# Fitting a helical minibinder to a DUF4939 domain

This site posed a problem of mixed chemistry: aromatic and aliphatic side chains lay among charged groups, serines and exposed loop backbone. A binder had to cover the nonpolar surface without leaving the polar groups cut off from both water and hydrogen-bond partners. The target was a DUF4939 domain-containing protein from Cyprinoidei, possibly a single domain of it, and the binder was a 93-residue minibinder.

Target sequence: MARPASFSGEAALCSGFLLQCSLYLEMQPHLFVTDRAKVSFIISLLSGRALQWAEALWTAQSPQIHSLEGFVKHFREVFGQSTTE

Starting binder: DHDSGEDDDDEREARRELRIIIRQFKRAMRALRKALNNDDAGPEDFEEALEDIVRIAIRFVRVVGRYPDFGDARAFERAQEEIQRLVREFINN

Backbone model:
């Protein structure tokens, strides 16, 4: 499975999905020049609760949609394993 | 007025919105392919086409939220699957 699958919010799949996205973005640097393009790519693969979450960020113009690092960090906090416990 | 109550009208409107969304998404994916095949296309053109796709996906979420009783309907799931299938075709190109 060289290409990323869609992601709908399952915590067990979060890290794998983000890794697949990262690998794809690194394979296509001439297409994904800006963080905004990279974030847009990830959002295009979302469904269900994950896409609903992204819509809220996009609508609010959250700073996280302007930075791949910020977006991925927030993404993991919402859908991945909690690190607070 | 009758028994074509809220559910029938909501379903009909939701299906209409989904058809528009899918058509817009297919057009956006075609524009991405054309930009990739055009040597003059720059990364800004690709980024804008990708942002168009995101805006269409956002509209999809808003349609689901506007018709909450329809949100579990198979039609929304089929539209989502079609969008993702088109994105995967692009990735494989």
């Amino acid at each position: 499975m060289a290409r990323p699958a869609s992601f709908s919010g399952e915590a067990a799949l979060c890290s794998g999905f983000l890794l697949q996205c990262s690998l794809y973005l690194e394979m296509q640097p001439h297409l994904f020049v800006t963080d905004r393009a990279k974030v847009s790519f990830i959002i295009s693969l979302l469904s269900g609760r994950a896409l609903q979450w992204a819509e809220a960020l996009w609508t609010a113009q959250s700073p996280q949609i302007h930075s791949l690092e910020g977006f991925v960090k927030h993404f993991r906090e919402v859908f991945g394993q909690s690190t607070t416990e | 007025d009758h028994d074509s109550g809220e559910d029938d009208d909501d379903e009909r409107e939701a299906r209409r919105e989904l058809r528009i969304i899918i058509r817009q998404f297919k057009r956006a994916m075609r524009a991405l392919r054309k930009a990739l095949n055009n040597d003059d296309a720059g990364p800004e053109d690709f980024e804008e086409a990708l942002e168009d796709i995101v805006r269409i996906a956002i509209r999809f979420v808003r349609v689901v939220g506007r018709y909450p009783d329809f949100g579990d309907a198979r039609a929304f799931e089929r539209a989502q699957e079609e969008i993702q299938r088109l994105v995967r075709e692009f990735i494989n190109n």

Every structure and effect here was computed, and none was confirmed by experiment. Each variant was made from and compared with the best design up to that point, called the parent sequence. Target residues are labelled as such, and all others belong to the binder.

## 1. L50A

Per the model, binding after L50A dropped far below that of the parent sequence. L50, on helix 2, had rested against target F32 and F41, and with alanine there the binder could no longer be placed reliably. A methyl group was probably too short to reach those rings, leaving a gap in the nonpolar interface.

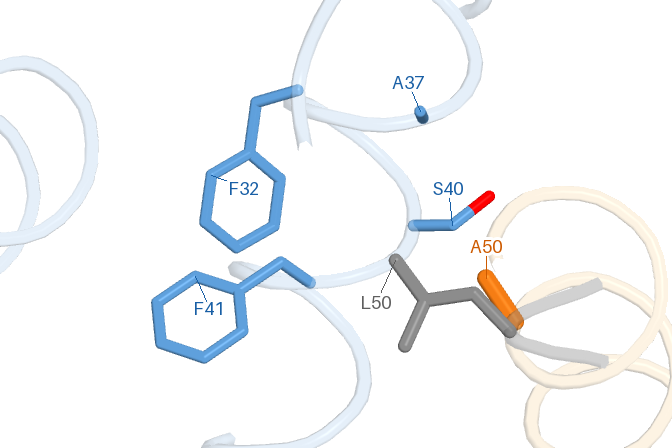
L50A near target F32, A37, S40 and F41, with the old side chain in gray, the new one in orange and target residues in blue. Here and below, any dashes link polar atoms that lie close in one sampled model; the description keeps to bonds found in a majority of the models.

## 2. F46L + E47D + V61E

The predicted effect of F46L + E47D + V61E on affinity was strongly detrimental. Along helix 2, F46 had covered target L31 and F32, E47 had hydrogen-bonded to target T34, and V61 had touched target L51, Q52 and E55. No dependable complex emerged for the variant. Losing a ring, shortening a hydrogen-bonding side chain and putting an acid beside target E55 were all plausible costs, but they could not be separated.

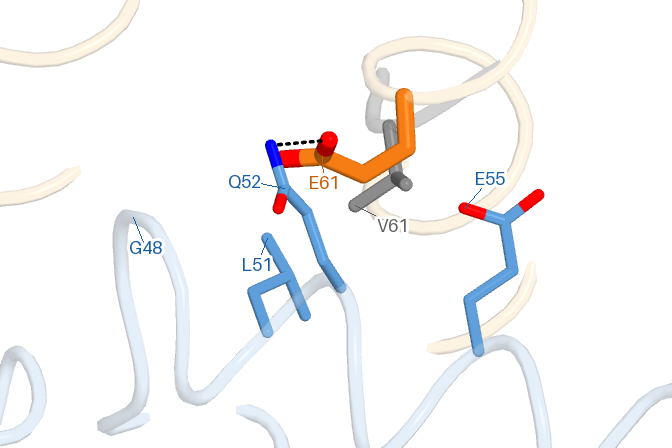
V61E among target G48, L51, Q52 and E55.

## 3. V54F

Benchmarked against the parent sequence, V54F ranked far lower for predicted binding. V54, midway along helix 2, had nestled among target S40, I43 and W58, whereas the variant had no well-defined binding position. A space that suited valine probably could not hold a phenyl ring.

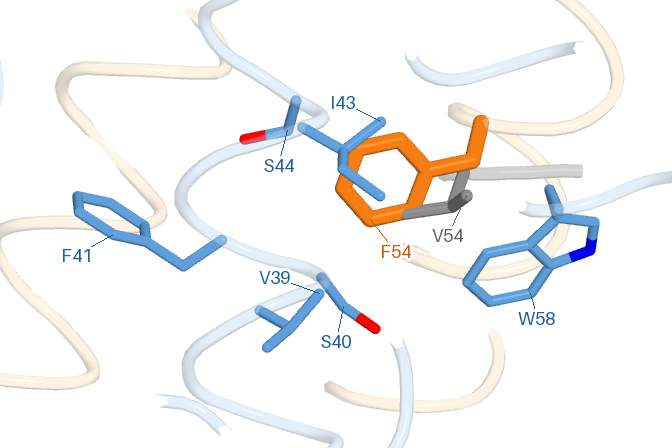
V54F overlaid on the parent's pose, with target V39, S40, F41, I43, S44 and W58.

## 4. R88I

R88I, in helix 3, had a neutral influence on modelled binding and was not kept. The arginine had lacked a steady partner. Isoleucine reached target P4, but I91 lost its contact with target R3, so gain and loss may have cancelled.

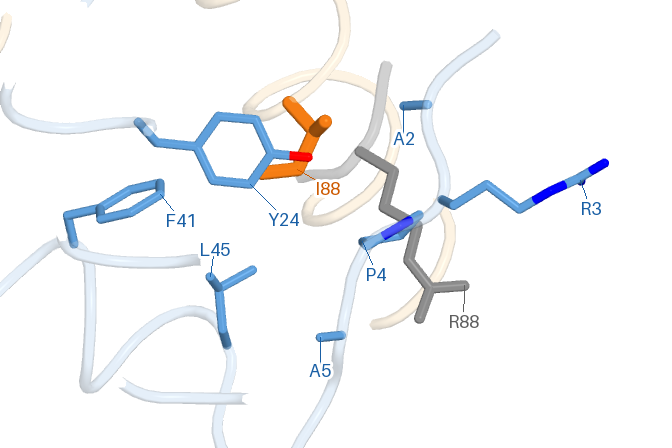
R88I with target A2, R3, P4, A5, Y24, F41 and L45.

## 5. L50K + E51K + R88E

Computed binding moved sharply downward after L50K + E51K + R88E. In the parent sequence, L50 lay on target F32 and F41, E51 formed a salt bridge with target R36, and R88 had no lasting contact. The variant's placement was too uncertain to assign contacts. Lysines would have put a charge against aromatic rings and a like charge beside target R36, both likely penalties, although neither was tested alone.

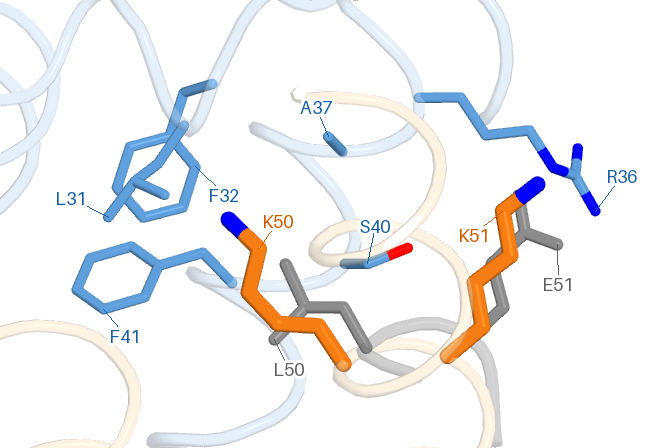
L50K + E51K overlaid on the parent's pose, with target L31, F32, R36, A37, S40 and F41.

## 6. Q80E

The expected effect of Q80E on affinity was beneficial, and this variant became the parent sequence. Q80, on helix 3, had only grazed target S47. Glutamate settled against that serine and hydrogen-bonded to the backbone of target G48. A carboxylate is a stronger acceptor than an amide of similar size, which may explain why it suited this loop.

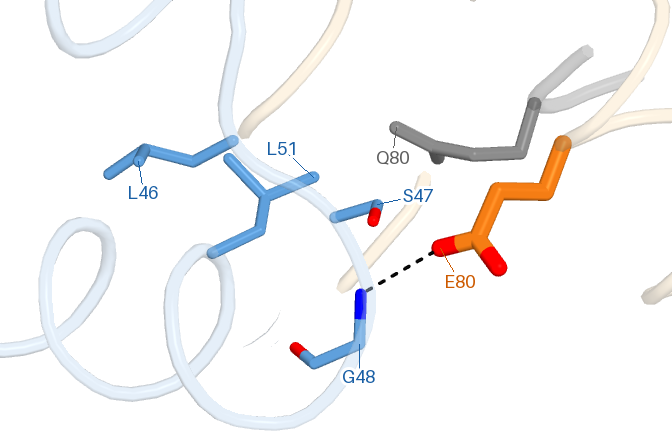
Q80E beside target L46, S47, G48 and L51.

## 7. A57K + G65R + I91F

Set against the parent sequence, A57K + G65R + I91F ranked far higher for predicted binding, and all three substitutions were carried forward. On helix 2, A57 had touched only target L51. Lysine kept that contact, lay along target S44 and hydrogen-bonded to the backbone of target I43, S44 and L46. Further along the helix, R65 formed a salt bridge with target E55, where glycine had made no steady contact. On helix 3, F91 retained isoleucine's packing against target Y24, F41 and L45 but gave up target R3.

Nearby, Q84 moved its hydrogen bond from the backbone of target L46 to target S6. Each substitution made chemical sense: an ammonium group for backbone carbonyls, a base for an acid, and a ring among rings. Because they arrived together, none could be credited individually.

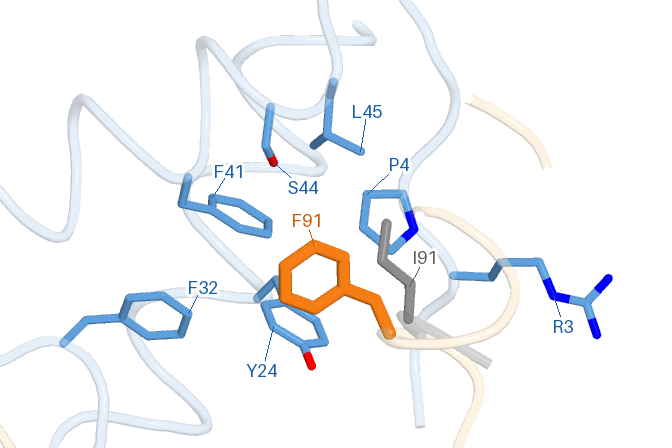
I91F with target R3, P4, Y24, F32, F41, S44 and L45.

## 8. R88V

R88V, in helix 3, favored binding in the model and joined the parent sequence. By this stage R88 had a hydrogen bond to target S6, which valine traded for packing against target A5. Q84 also gained contact with target S47 and a hydrogen bond to the backbone of target L45, while V87 met target S44.

A compact side chain may have let the helix seat more closely. Nonpolar character alone seemed an incomplete explanation, since the larger isoleucine had been neutral, albeit in an earlier parent sequence.

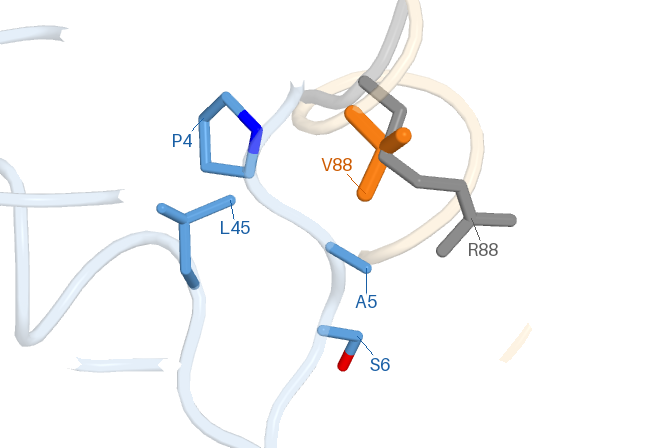
R88V near target P4, A5, S6 and L45.

## 9. R55E

Per the model, binding moved neither up nor down after R55E, and the parent sequence stood. R55, on helix 2, had only brushed target W58, whereas glutamate lay against it and formed a hydrogen bond. The new bond may merely have repaid the cost of displacing water.

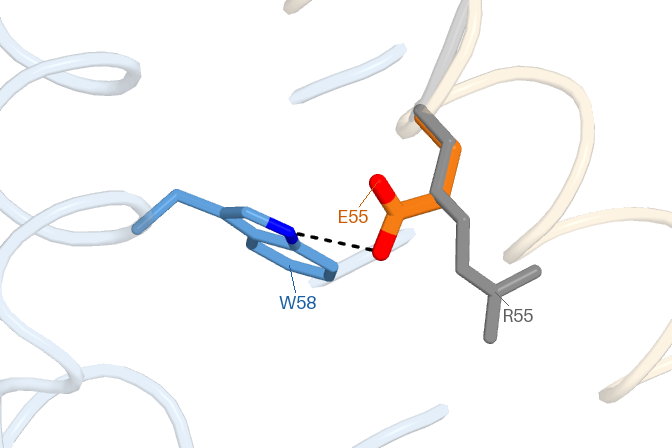
R55E next to target W58.

## 10. F46Y + I53L + V61L

For predicted affinity, F46Y + I53L + V61L was detrimental. Tyrosine at position 46 kept target L31 but exchanged target F32 for target H30. L53 made fuller contact with target S44, and L61 met the same partners as valine. Elsewhere on helix 2, L50 slipped from target S40 and F41 to target A37. This shift away from the aromatic patch may have caused the decline, though no single substitution could be blamed.

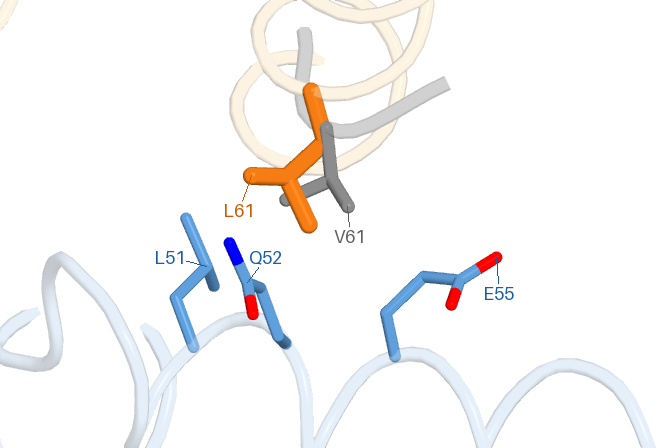
V61L with target L51, Q52 and E55.

## 11. Q24D

The Q24D variant ranked about equally with the parent sequence for computed binding and was set aside. Neither side chain at this helix 1 position made steady contact with the target, which probably explained the indifference.

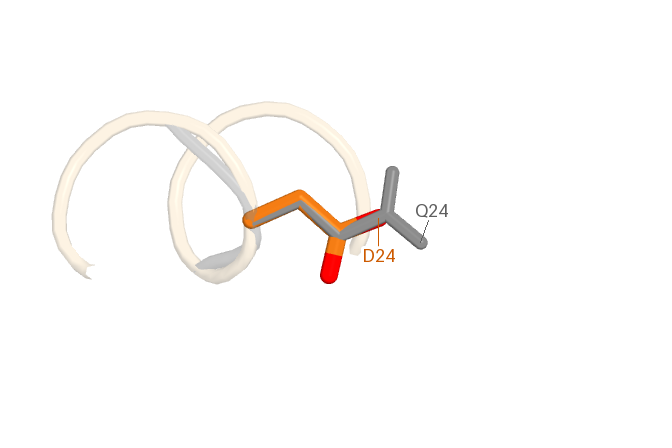
Q24D, with no target residue close enough to draw.

## 12. F46Q

F46Q, in helix 2, disfavored binding in the prediction. Phenylalanine had spanned target L31 and F32, but glutamine held only the leucine. L50 again left target S40 and F41 for target A37, and N92 lost its hydrogen bond to the backbone of target P4. This lone substitution suggested that the nonpolar ring both covered its own patch and helped to position L50.

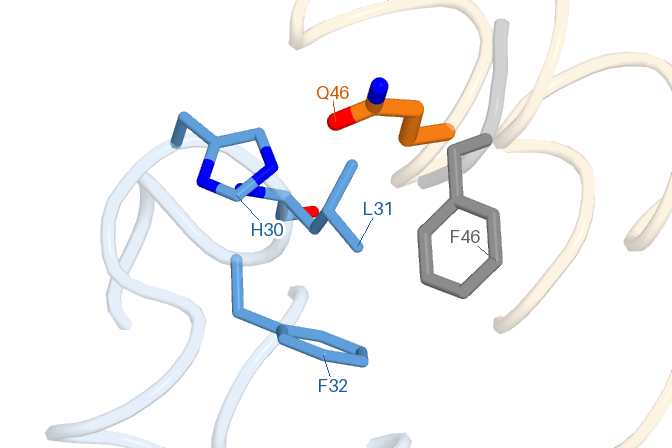
F46Q near target H30, L31 and F32.

## 13. F46Y + A49Q + V61L

Relative to the parent sequence, modelled binding moved downward after F46Y + A49Q + V61L. Position 49 on helix 2 had no steady target contact before or after, and L61 kept valine's partners. As in variant 10, Y46 turned from target F32 to target H30, and L50 lost target F41.

The repeat implicated the shared pair, F46Y + V61L. Its resemblance to F46Q made the tyrosine hydroxyl the likelier cause, but a cost from the bulkier leucine could not be excluded.

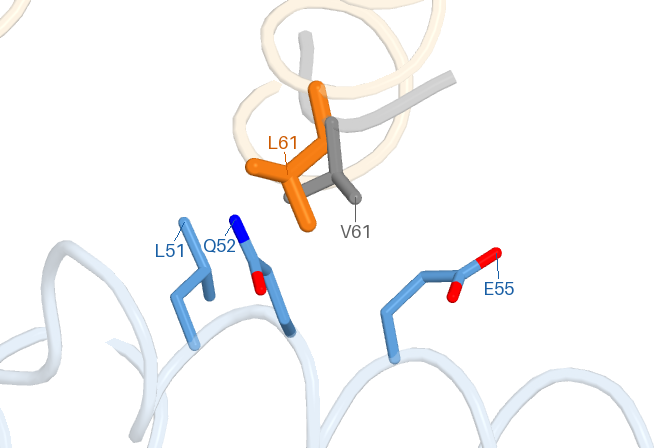
V61L in this variant, beside target L51, Q52 and E55.

## 14. L36R

No appreciable effect on affinity was expected from L36R, and it was not adopted. Both side chains at this helix 1 position leaned on target L31. Arginine's hydrocarbon stem may have stood in for leucine while its charge stayed in water.

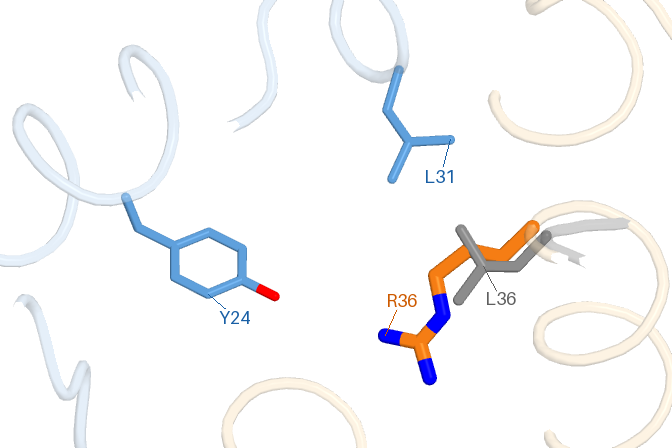
L36R with target Y24 and L31.

## 15. R62L

R62L ranked about level for predicted binding, leaving the parent sequence unchanged. R62, on helix 2, had formed a salt bridge with target E55 and a hydrogen bond to target T59, while leucine simply rested against target E55. The loss was perhaps tolerated because R65 also paired with that glutamate.

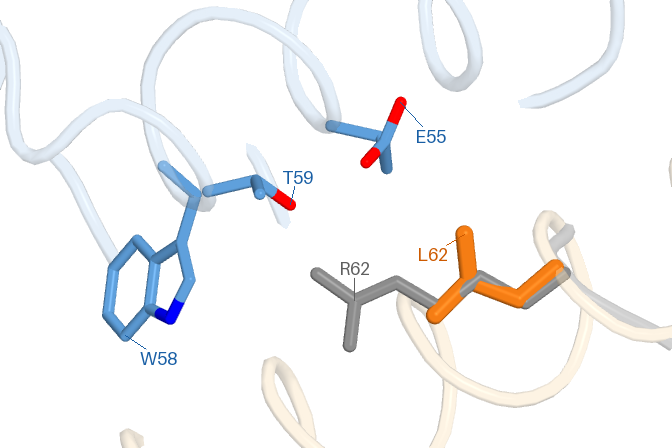
R62L near target E55, W58 and T59.

## 16. E51D

E51D, in helix 2, had a neutral influence on computed binding and was not retained. Aspartate preserved the salt bridge with target R36 and added a hydrogen bond to target S40. Either acid apparently had enough reach to serve the arginine.

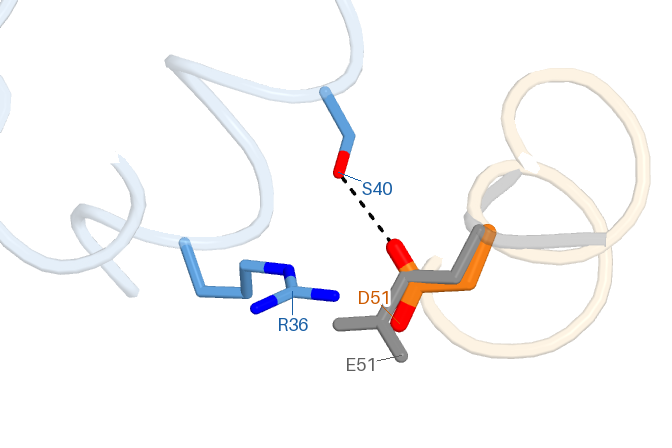
E51D beside target R36 and S40.

## 17. V61A

Per the model, binding held roughly steady after V61A, and valine stayed in the parent sequence. Alanine still touched target L51 and E55, and a hydrogen bond from its backbone replaced the packing against target Q52. Unlike position 50, this part of helix 2 seemed to need little bulk.

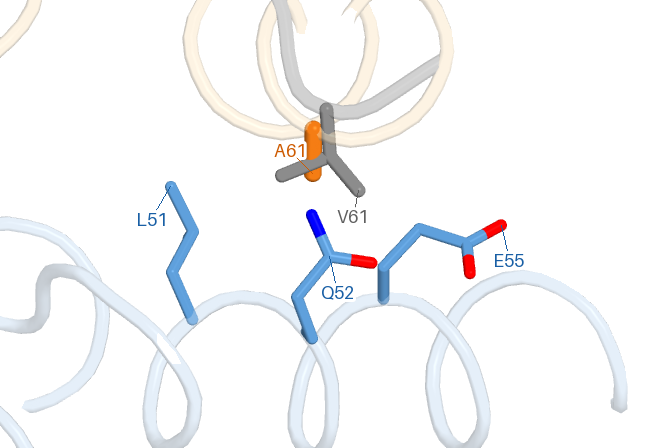
V61A with target L51, Q52 and E55.

## The final design

The best design was variant 8, which carried A57K + G65R + Q80E + R88V + I91F. It ranked far above the starting binder for predicted binding, and its interface was modelled with confidence.

Final binder: DHDSGEDDDDEREARRELRIIIRQFKRAMRALRKALNNDDAGPEDFEEALEDIVRIKIRFVRVVRRYPDFGDARAFERAEEEIQRLVVEFFNN

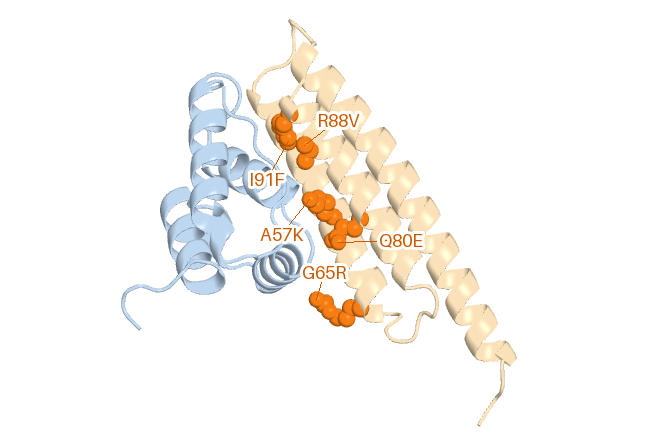
The whole final complex, with the target in pale blue, the binder in pale orange and side chains that differ from the start as orange spheres.

## What this target wanted from a binder

The predictions favored a closely fitted nonpolar strip on helix 2: phenylalanine at 46 for target L31 and F32, leucine at 50 for target F41, and valine at 54 for target I43 and W58. On helix 3 they favored glutamate at 80 for the backbone of target G48 and a compact valine at 88 against target A5. K57, R65 and F91 were favored as a set, meeting the target's backbone carbonyls, its E55 and its aromatic patch, respectively.

Either acid served at 51 opposite target R36, and position 61 accepted alanine as well as valine. Positions 24, 36, 55 and 62 tolerated the substitutions tried. The predictions argued against alanine at 50, a bulky ring at 54 and a polar replacement at 46. On the weaker evidence of combined substitutions, they also discouraged lysine at 50 or 51 and glutamate at 61.